# Editing an antibody Fv against a Paracoccaceae thermonuclease family protein

A tryptophan, bearing the largest aromatic side chain of any amino acid, occupies a loop of the target, a thermonuclease family protein from Paracoccaceae. The sequence used may represent just one domain of that protein, and the binder was an antibody Fv.

Target sequence: MARAEEAPILEARVSKVLDGDTFTLSGESRRIRVWGLDAPEWNHQGGSTATSALRNLISGKHLHCAVLDADRYGRLVAQCLLPNGRDIAAEMIRSGTATEYCRYSGGYYGTC

Starting binder: VH: QVQLVQSGAEVKKPGASVKVSCKASGYIFPFGFMHWVRQAPGQGLEWIGKINLYNGETHFNQKFEDRATLTVDRSTSTVYMELSSLRSEDTAVYYCAKDLPGILRYWGQGTTVTVSS VL: DIQMTQSPSSLSASVGDRVTITCRTSGNVYRGLAWYQQKPGKAPKLLIYNAKNLKDAVPSRFSGSGSGTDYTLTISSLQPEDFATYYCQHRYKQPLTFGGGTKVEIK

Every structure, and every verdict on whether binding rose, fell or held steady, came from computation rather than measurement. Each step edited the best design so far, called the parent, and was compared with it. Binder residues carry the prefix H: (heavy chain) or L: (light chain) and are numbered sequentially along each chain. Residues without a prefix belong to the target.

## 1. H:F31->P and L:R31->G

The edits H:F31->P in CDR-H1 and L:R31->G in CDR-L1 were together predicted to impair binding. Neither the starting design nor this variant could be placed reliably on the target, so contacts offered no explanation. Both edits removed large side chains, with proline restricting the backbone and glycine loosening it. The starting design remained the parent.

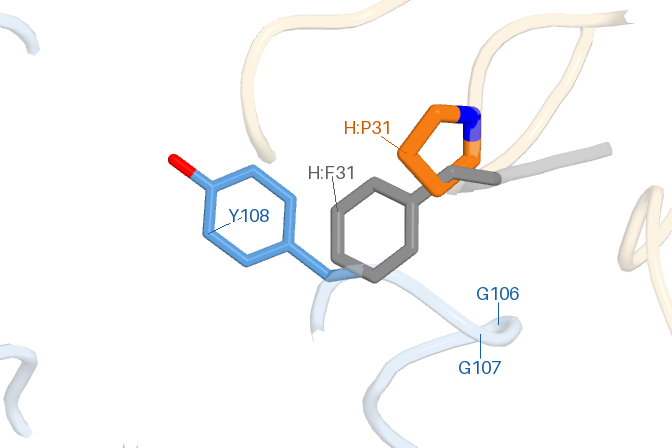
H:F31->P near G106, G107 and Y108, with the parent laid onto the variant's pose; the old side chain is gray, the new one orange and target residues blue. In every panel, a dashed line is a polar contact in that particular model; the description keeps to bonds found in a majority of the models.

## 2. L:Y49->R

A single framework edit, L:Y49->R, was predicted to improve binding. With tyrosine here the complex had no dependable model, whereas the arginine formed a hydrogen bond to the backbone of L68, in a target strand. Its long side chain, tipped with hydrogen-bond donors, may have helped settle the Fv into one orientation. This variant became the parent.

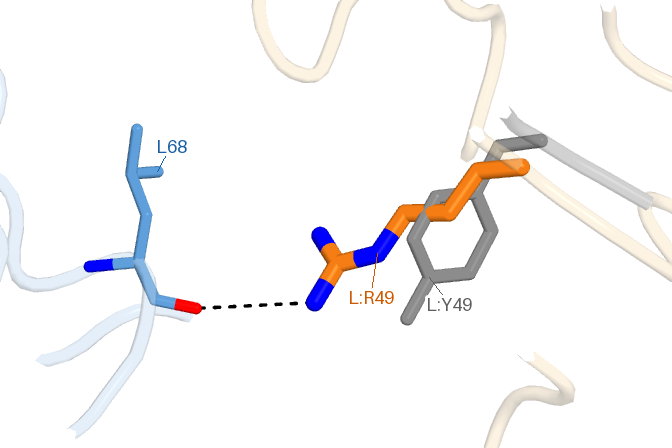
L:Y49->R beside L68 of the target.

## 3. H:P101->V and L:R91->Y

Combining H:P101->V in CDR-H3 with L:R91->Y in CDR-L3 was predicted to impair binding severely. In the parent, H:P101 lay against W35, L68 and Y108. L:R91 also rested on the tryptophan and hydrogen-bonded to the backbone of Y104 and S105, in a target helix.

The variant had no reliable pose. Valine branches close to the backbone and tyrosine lacks arginine's array of donors, so either might have disturbed the fit around W35. Both edits were discarded.

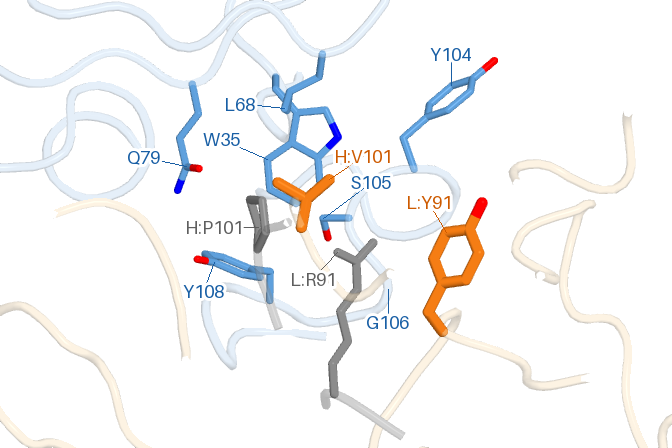
H:P101->V and L:R91->Y among W35, L68, Q79, Y104, S105, G106 and Y108.

## 4. H:Y27->L, H:F31->Q, H:Y54->D and H:L100->Y

The set H:Y27->L, H:F31->Q, H:Y54->D and H:L100->Y was predicted to impair binding greatly. In the parent's CDR-H1, H:Y27 had touched E6, A7 and P8, while H:F31 covered a largely nonpolar strand surface made of I9, H64, C65, A66 and L81. H:Y54, in CDR-H2, had lain along N84 and G85 and hydrogen-bonded to the P83 backbone. H:L100, in CDR-H3, had met L68.

No trustworthy pose remained. Replacing packed aromatic rings with polar glutamine and charged aspartate was a plausible cause, although no single edit could be blamed. The parent was retained.

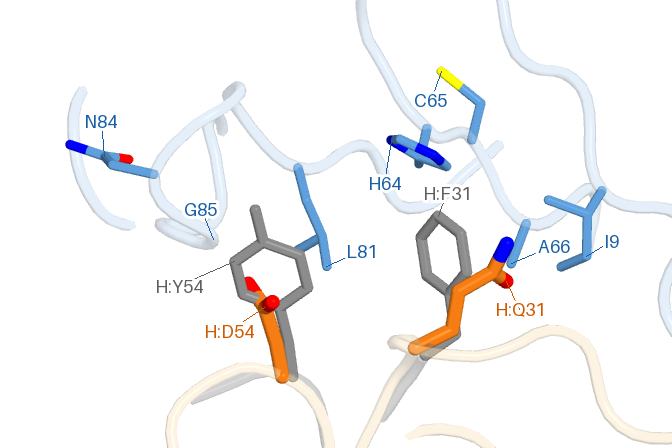
H:F31->Q and H:Y54->D near I9, H64, C65, A66, L81, N84 and G85, with the variant laid onto the parent's pose.

## 5. L:Y30->R and L:Y92->T

Replacing two tyrosines, through L:Y30->R in CDR-L1 and L:Y92->T in CDR-L3, was predicted to impair binding sharply. L:Y30 had contacted G106 and C112 and hydrogen-bonded to the latter's backbone, while L:Y92 had rested on G107. Glycines leave the backbone exposed, offering a surface on which flat rings can lie. Losing that fit may explain why the variant could not be placed with confidence, and it was rejected.

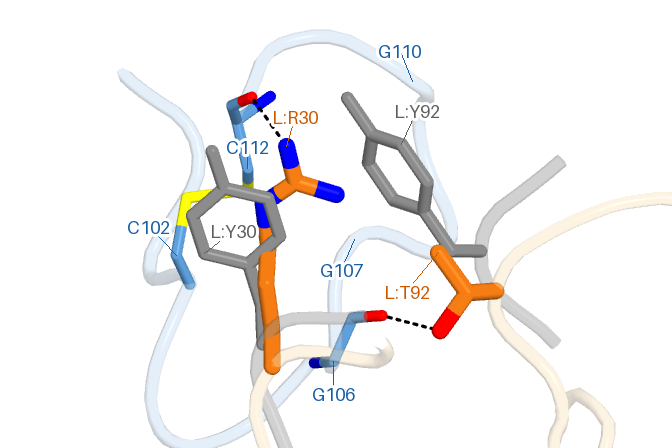
L:Y30->R and L:Y92->T with C102, G106, G107, G110 and C112.

## 6. L:Y92->L

On its own, L:Y92->L was predicted to impair binding. The tyrosine had leaned on G107, but the leucine found no consistent partner. The pose shifted, and the contacts of H:Y27 with P8 and of L:Y30 with C112 disappeared. Hydrophobicity alone therefore seemed insufficient here, and the parent kept its tyrosine.

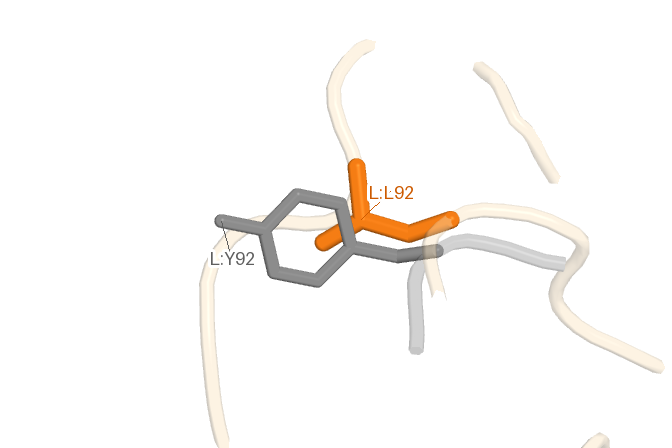
L:Y92->L, with the parent laid onto the variant's pose and no target residue near enough to be drawn.

## 7. H:N52->E

The CDR-H2 edit H:N52->E was predicted to impair binding by a wide margin. The asparagine had made no persistent target contact, yet the glutamate variant lacked a credible pose, so lost contacts did not explain the result. A longer, negatively charged side chain may have been poorly accommodated near the backbone of G85. The edit was dropped.

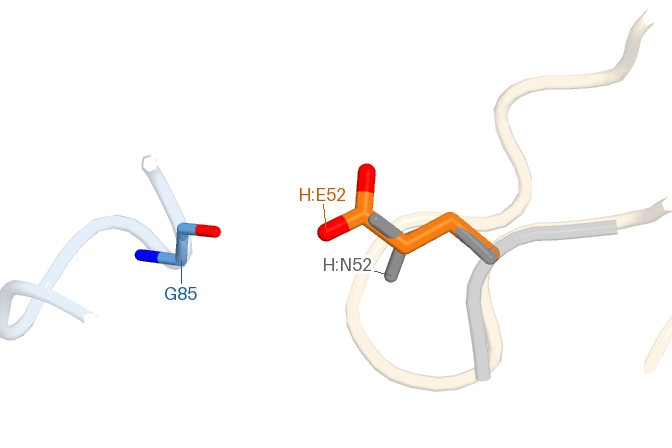
H:N52->E near G85, with the variant laid onto the parent's pose.

## 8. H:P101->V and L:R91->N

Pairing H:P101->V with L:R91->N was predicted to impair binding heavily. The parent's packing around W35 and its hydrogen bonds to Y104 and S105 again gave way to an uncertain pose. Asparagine can donate hydrogen bonds but has much less reach than arginine. Because the valine was shared with step 3, however, it could equally have accounted for both results. The parent stood.

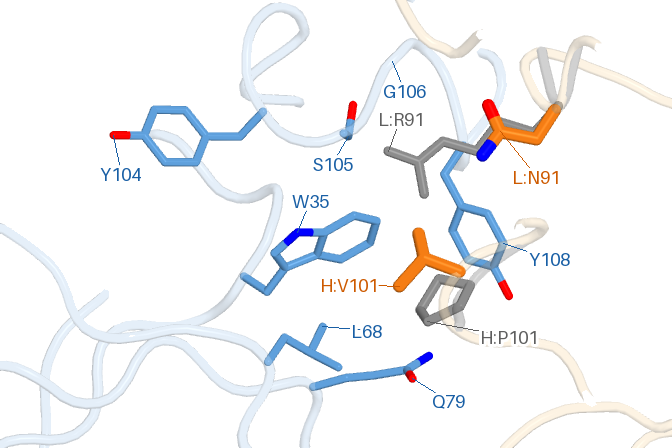
H:P101->V and L:R91->N near W35, L68, Q79, Y104, S105, G106 and Y108, with the variant laid onto the parent's pose.

## 9. H:F31->I and H:D99->E

Together, H:F31->I and the CDR-H3 edit H:D99->E were predicted to improve binding. Isoleucine preserved the phenylalanine's contacts with I9, H64, A66 and L81, giving up only C65. The aspartate had merely grazed Y108, whereas glutamate, one methylene longer, formed a hydrogen bond with it. That added reach was an attractive explanation, though the edits were not tested separately. Both were carried forward.

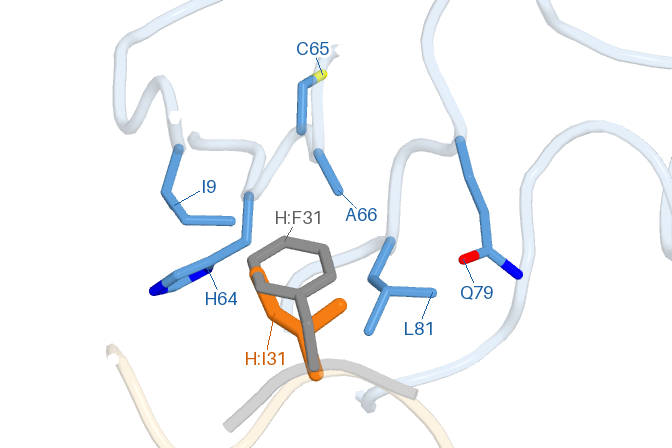
H:F31->I with I9, H64, C65, A66, Q79 and L81.

## 10. H:P101->F

Enlarging a CDR-H3 side chain with H:P101->F was predicted to impair binding. Phenylalanine kept the proline's contacts with W35 and L68, lost Y108, and reached A66, V67 and Q79. Elsewhere, H:E99 gained packing against Y108, and L:Y30 against C102. These broader contacts did not account for the decline, although the ring may have been too bulky to sit comfortably. The proline was retained.

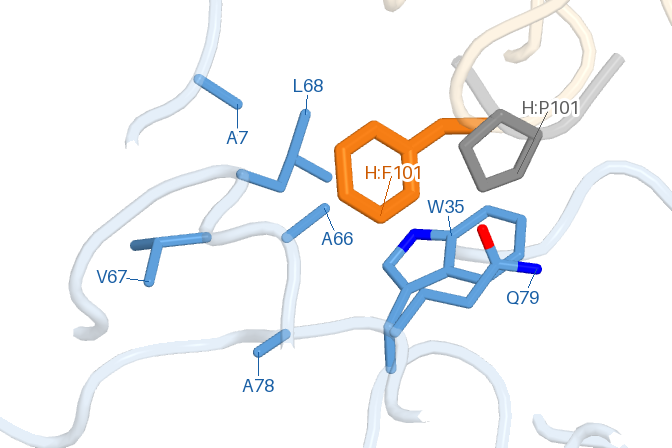
H:P101->F among A7, W35, A66, V67, L68, A78 and Q79.

## 11. H:I31->F and H:P101->A

The reversion H:I31->F, made alongside H:P101->A, was predicted to improve binding. The restored phenylalanine touched H64 and L81 but not the isoleucine's other partners, I9 and A66. Alanine still met W35 and L68, though no longer Y108, and its backbone hydrogen-bonded to Q79. Unlike proline, alanine has a backbone NH, which may have made that bond possible.

H:E99 also settled against Y108, and L:Y30 against C102 and G106, while a salt bridge between H:R105 and E5 was lost. The two edits' contributions could not be separated, and both entered the new parent.

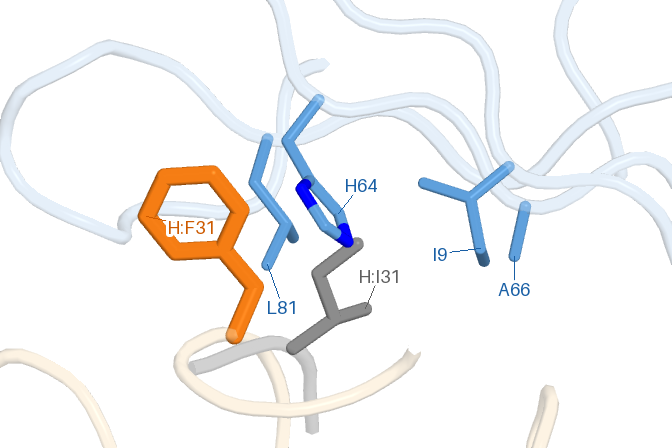
H:I31->F with I9, H64, A66 and L81.

## 12. H:Y54->F and L:R91->F

Introducing phenylalanines through H:Y54->F and L:R91->F was predicted to impair binding. Without its hydroxyl, the heavy-chain ring stayed on N84 and G85 but lost both its hydrogen bond and its packing with P83. L:R91 had rested on W35 in this parent, whereas its replacement only brushed S105, G106 and Y108.

L:N50 gained a hydrogen bond to the Y104 backbone, but the backbone bond between L:K93 and G107 vanished. The losses at either edited site could have mattered, and neither edit was kept.

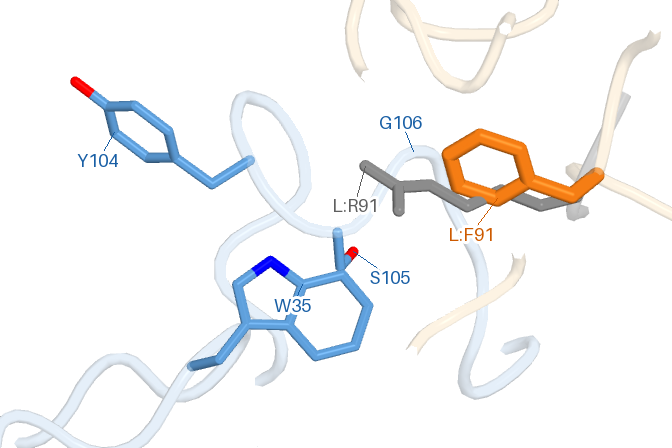
L:R91->F with W35, Y104, S105 and G106.

## 13. H:A101->V and L:R91->Y

The combination of H:A101->V and L:R91->Y was predicted to impair binding substantially. Both original residues had touched W35, and the alanine had also contacted L68 and bonded to Q79. As in steps 3 and 8, installing valine while removing the arginine left no convincing pose. Crowding near the tryptophan, loss of the arginine, or both could have been responsible. The parent was unchanged.

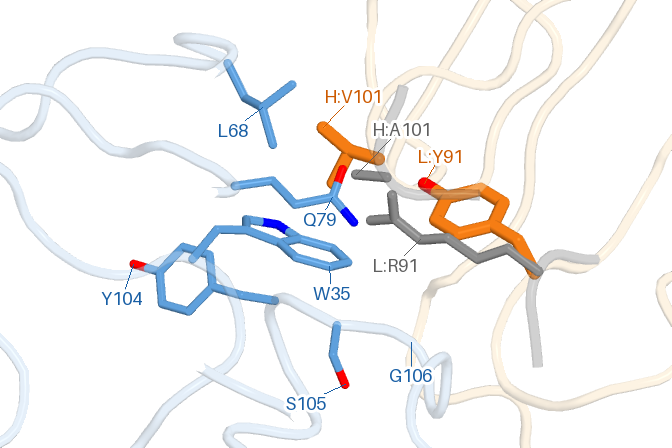
H:A101->V and L:R91->Y near W35, L68, Q79, Y104, S105 and G106, with the variant laid onto the parent's pose.

## 14. H:Y106->P, L:N53->K, L:K55->R and L:K93->N

Applied together, H:Y106->P, L:N53->K, L:K55->R and L:K93->N were predicted to improve binding. In CDR-L2, L:R55 formed a salt bridge with E5 where the lysine had no lasting contact, while neither L:N53 nor L:K53 engaged the target steadily. In CDR-H3, the proline gave up the tyrosine's contact with E6, and H:R105 gained a salt bridge to that glutamate. In CDR-L3, L:N93 preserved the lysine's backbone-to-backbone bond with G107 and its packing on G110.

Elsewhere, H:F31 regained I9 and H:L100 reached A66. L:R91 lost its contact with W35, and a close approach between the like charges of L:R31 and R103 disappeared. Better charge pairing may have driven the gain, though no edit was isolated. All four were adopted.

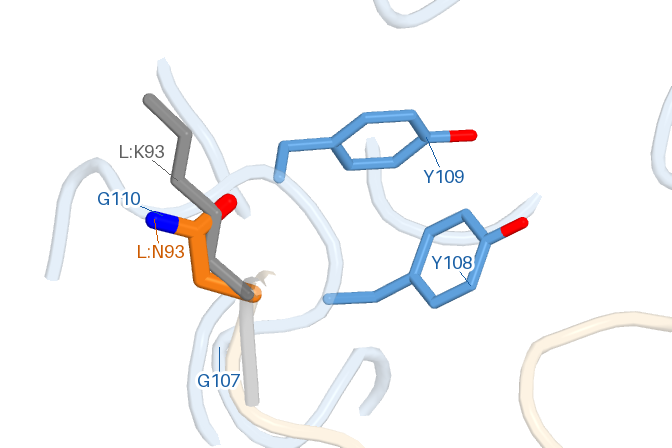
L:K93->N beside G107, Y108, Y109 and G110.

## 15. H:P30->R

The CDR-H1 edit H:P30->R was predicted to leave binding essentially unchanged. Neither side chain held a stable contact with the target, which probably explained the tolerance. A new contact between H:V2 and E6 brought no evident benefit, and the parent was kept.

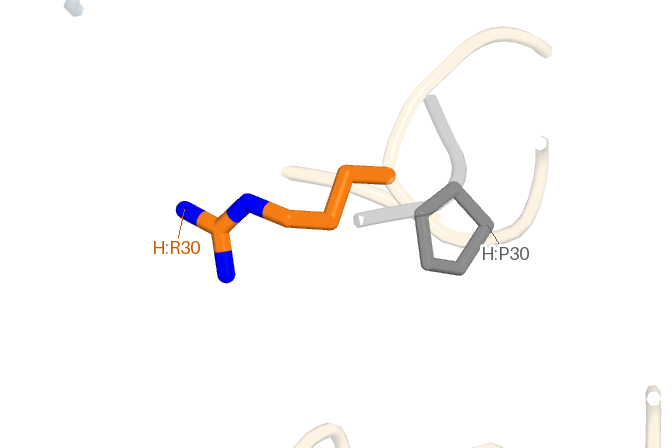
H:P30->R, with no target residue within drawing range.

## The resulting design

The best design was the one from step 14, which was predicted to bind far better than the start, although its modelled interface was only moderately confident. It carried H:D99->E, H:P101->A, H:Y106->P, L:Y49->R, L:N53->K, L:K55->R and L:K93->N.

Final binder: VH: QVQLVQSGAEVKKPGASVKVSCKASGYIFPFGFMHWVRQAPGQGLEWIGKINLYNGETHFNQKFEDRATLTVDRSTSTVYMELSSLRSEDTAVYYCAKELAGILRPWGQGTTVTVSS VL: DIQMTQSPSSLSASVGDRVTITCRTSGNVYRGLAWYQQKPGKAPKLLIRNAKKLRDAVPSRFSGSGSGTDYTLTISSLQPEDFATYYCQHRYNQPLTFGGGTKVEIK

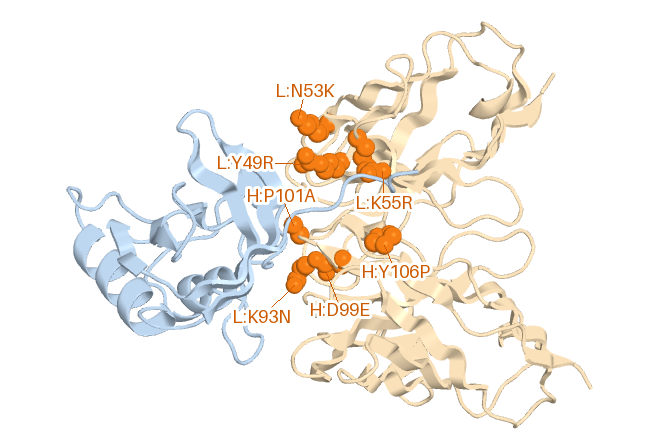
The final complex, with the target pale blue, the binder pale orange and side chains differing from the start shown as orange spheres.

## What the predictions favored

At the center of the site, the predictions favored compact H:A101 against W35 and L68, with its backbone bonded to Q79. Beside it, H:L100 covered A66 and L68, and H:E99 reached Y108. The nonpolar strand surface around L81 suited a hydrophobic residue at H:31, either phenylalanine or isoleucine. The P83 to G85 loop called for backbone hydrogen bonds, supplied in the final model by H:N52, H:Y54 and H:N55.

On the light chain, the models favored the aromatic rings of L:Y30 and L:Y92 against the glycine-rich terminal loop, with the L:N93 backbone bonded to G107 and L:R91 reaching the backbone of Y104 and S105. The acidic E5 and E6 paired with the arginines L:R55 and H:R105, although L:D56 remained unfavorably close to E5. Framework L:R49 was also favored, even though its bond to L68 was not among the final contacts.

The clearest things to avoid were phenylalanine at H:101, glutamate at H:52 and leucine at L:92, each predicted to impair binding on its own. Valine at H:101 and replacements of H:Y54, L:Y30 or L:R91 were also disfavored, but were only tested alongside other edits.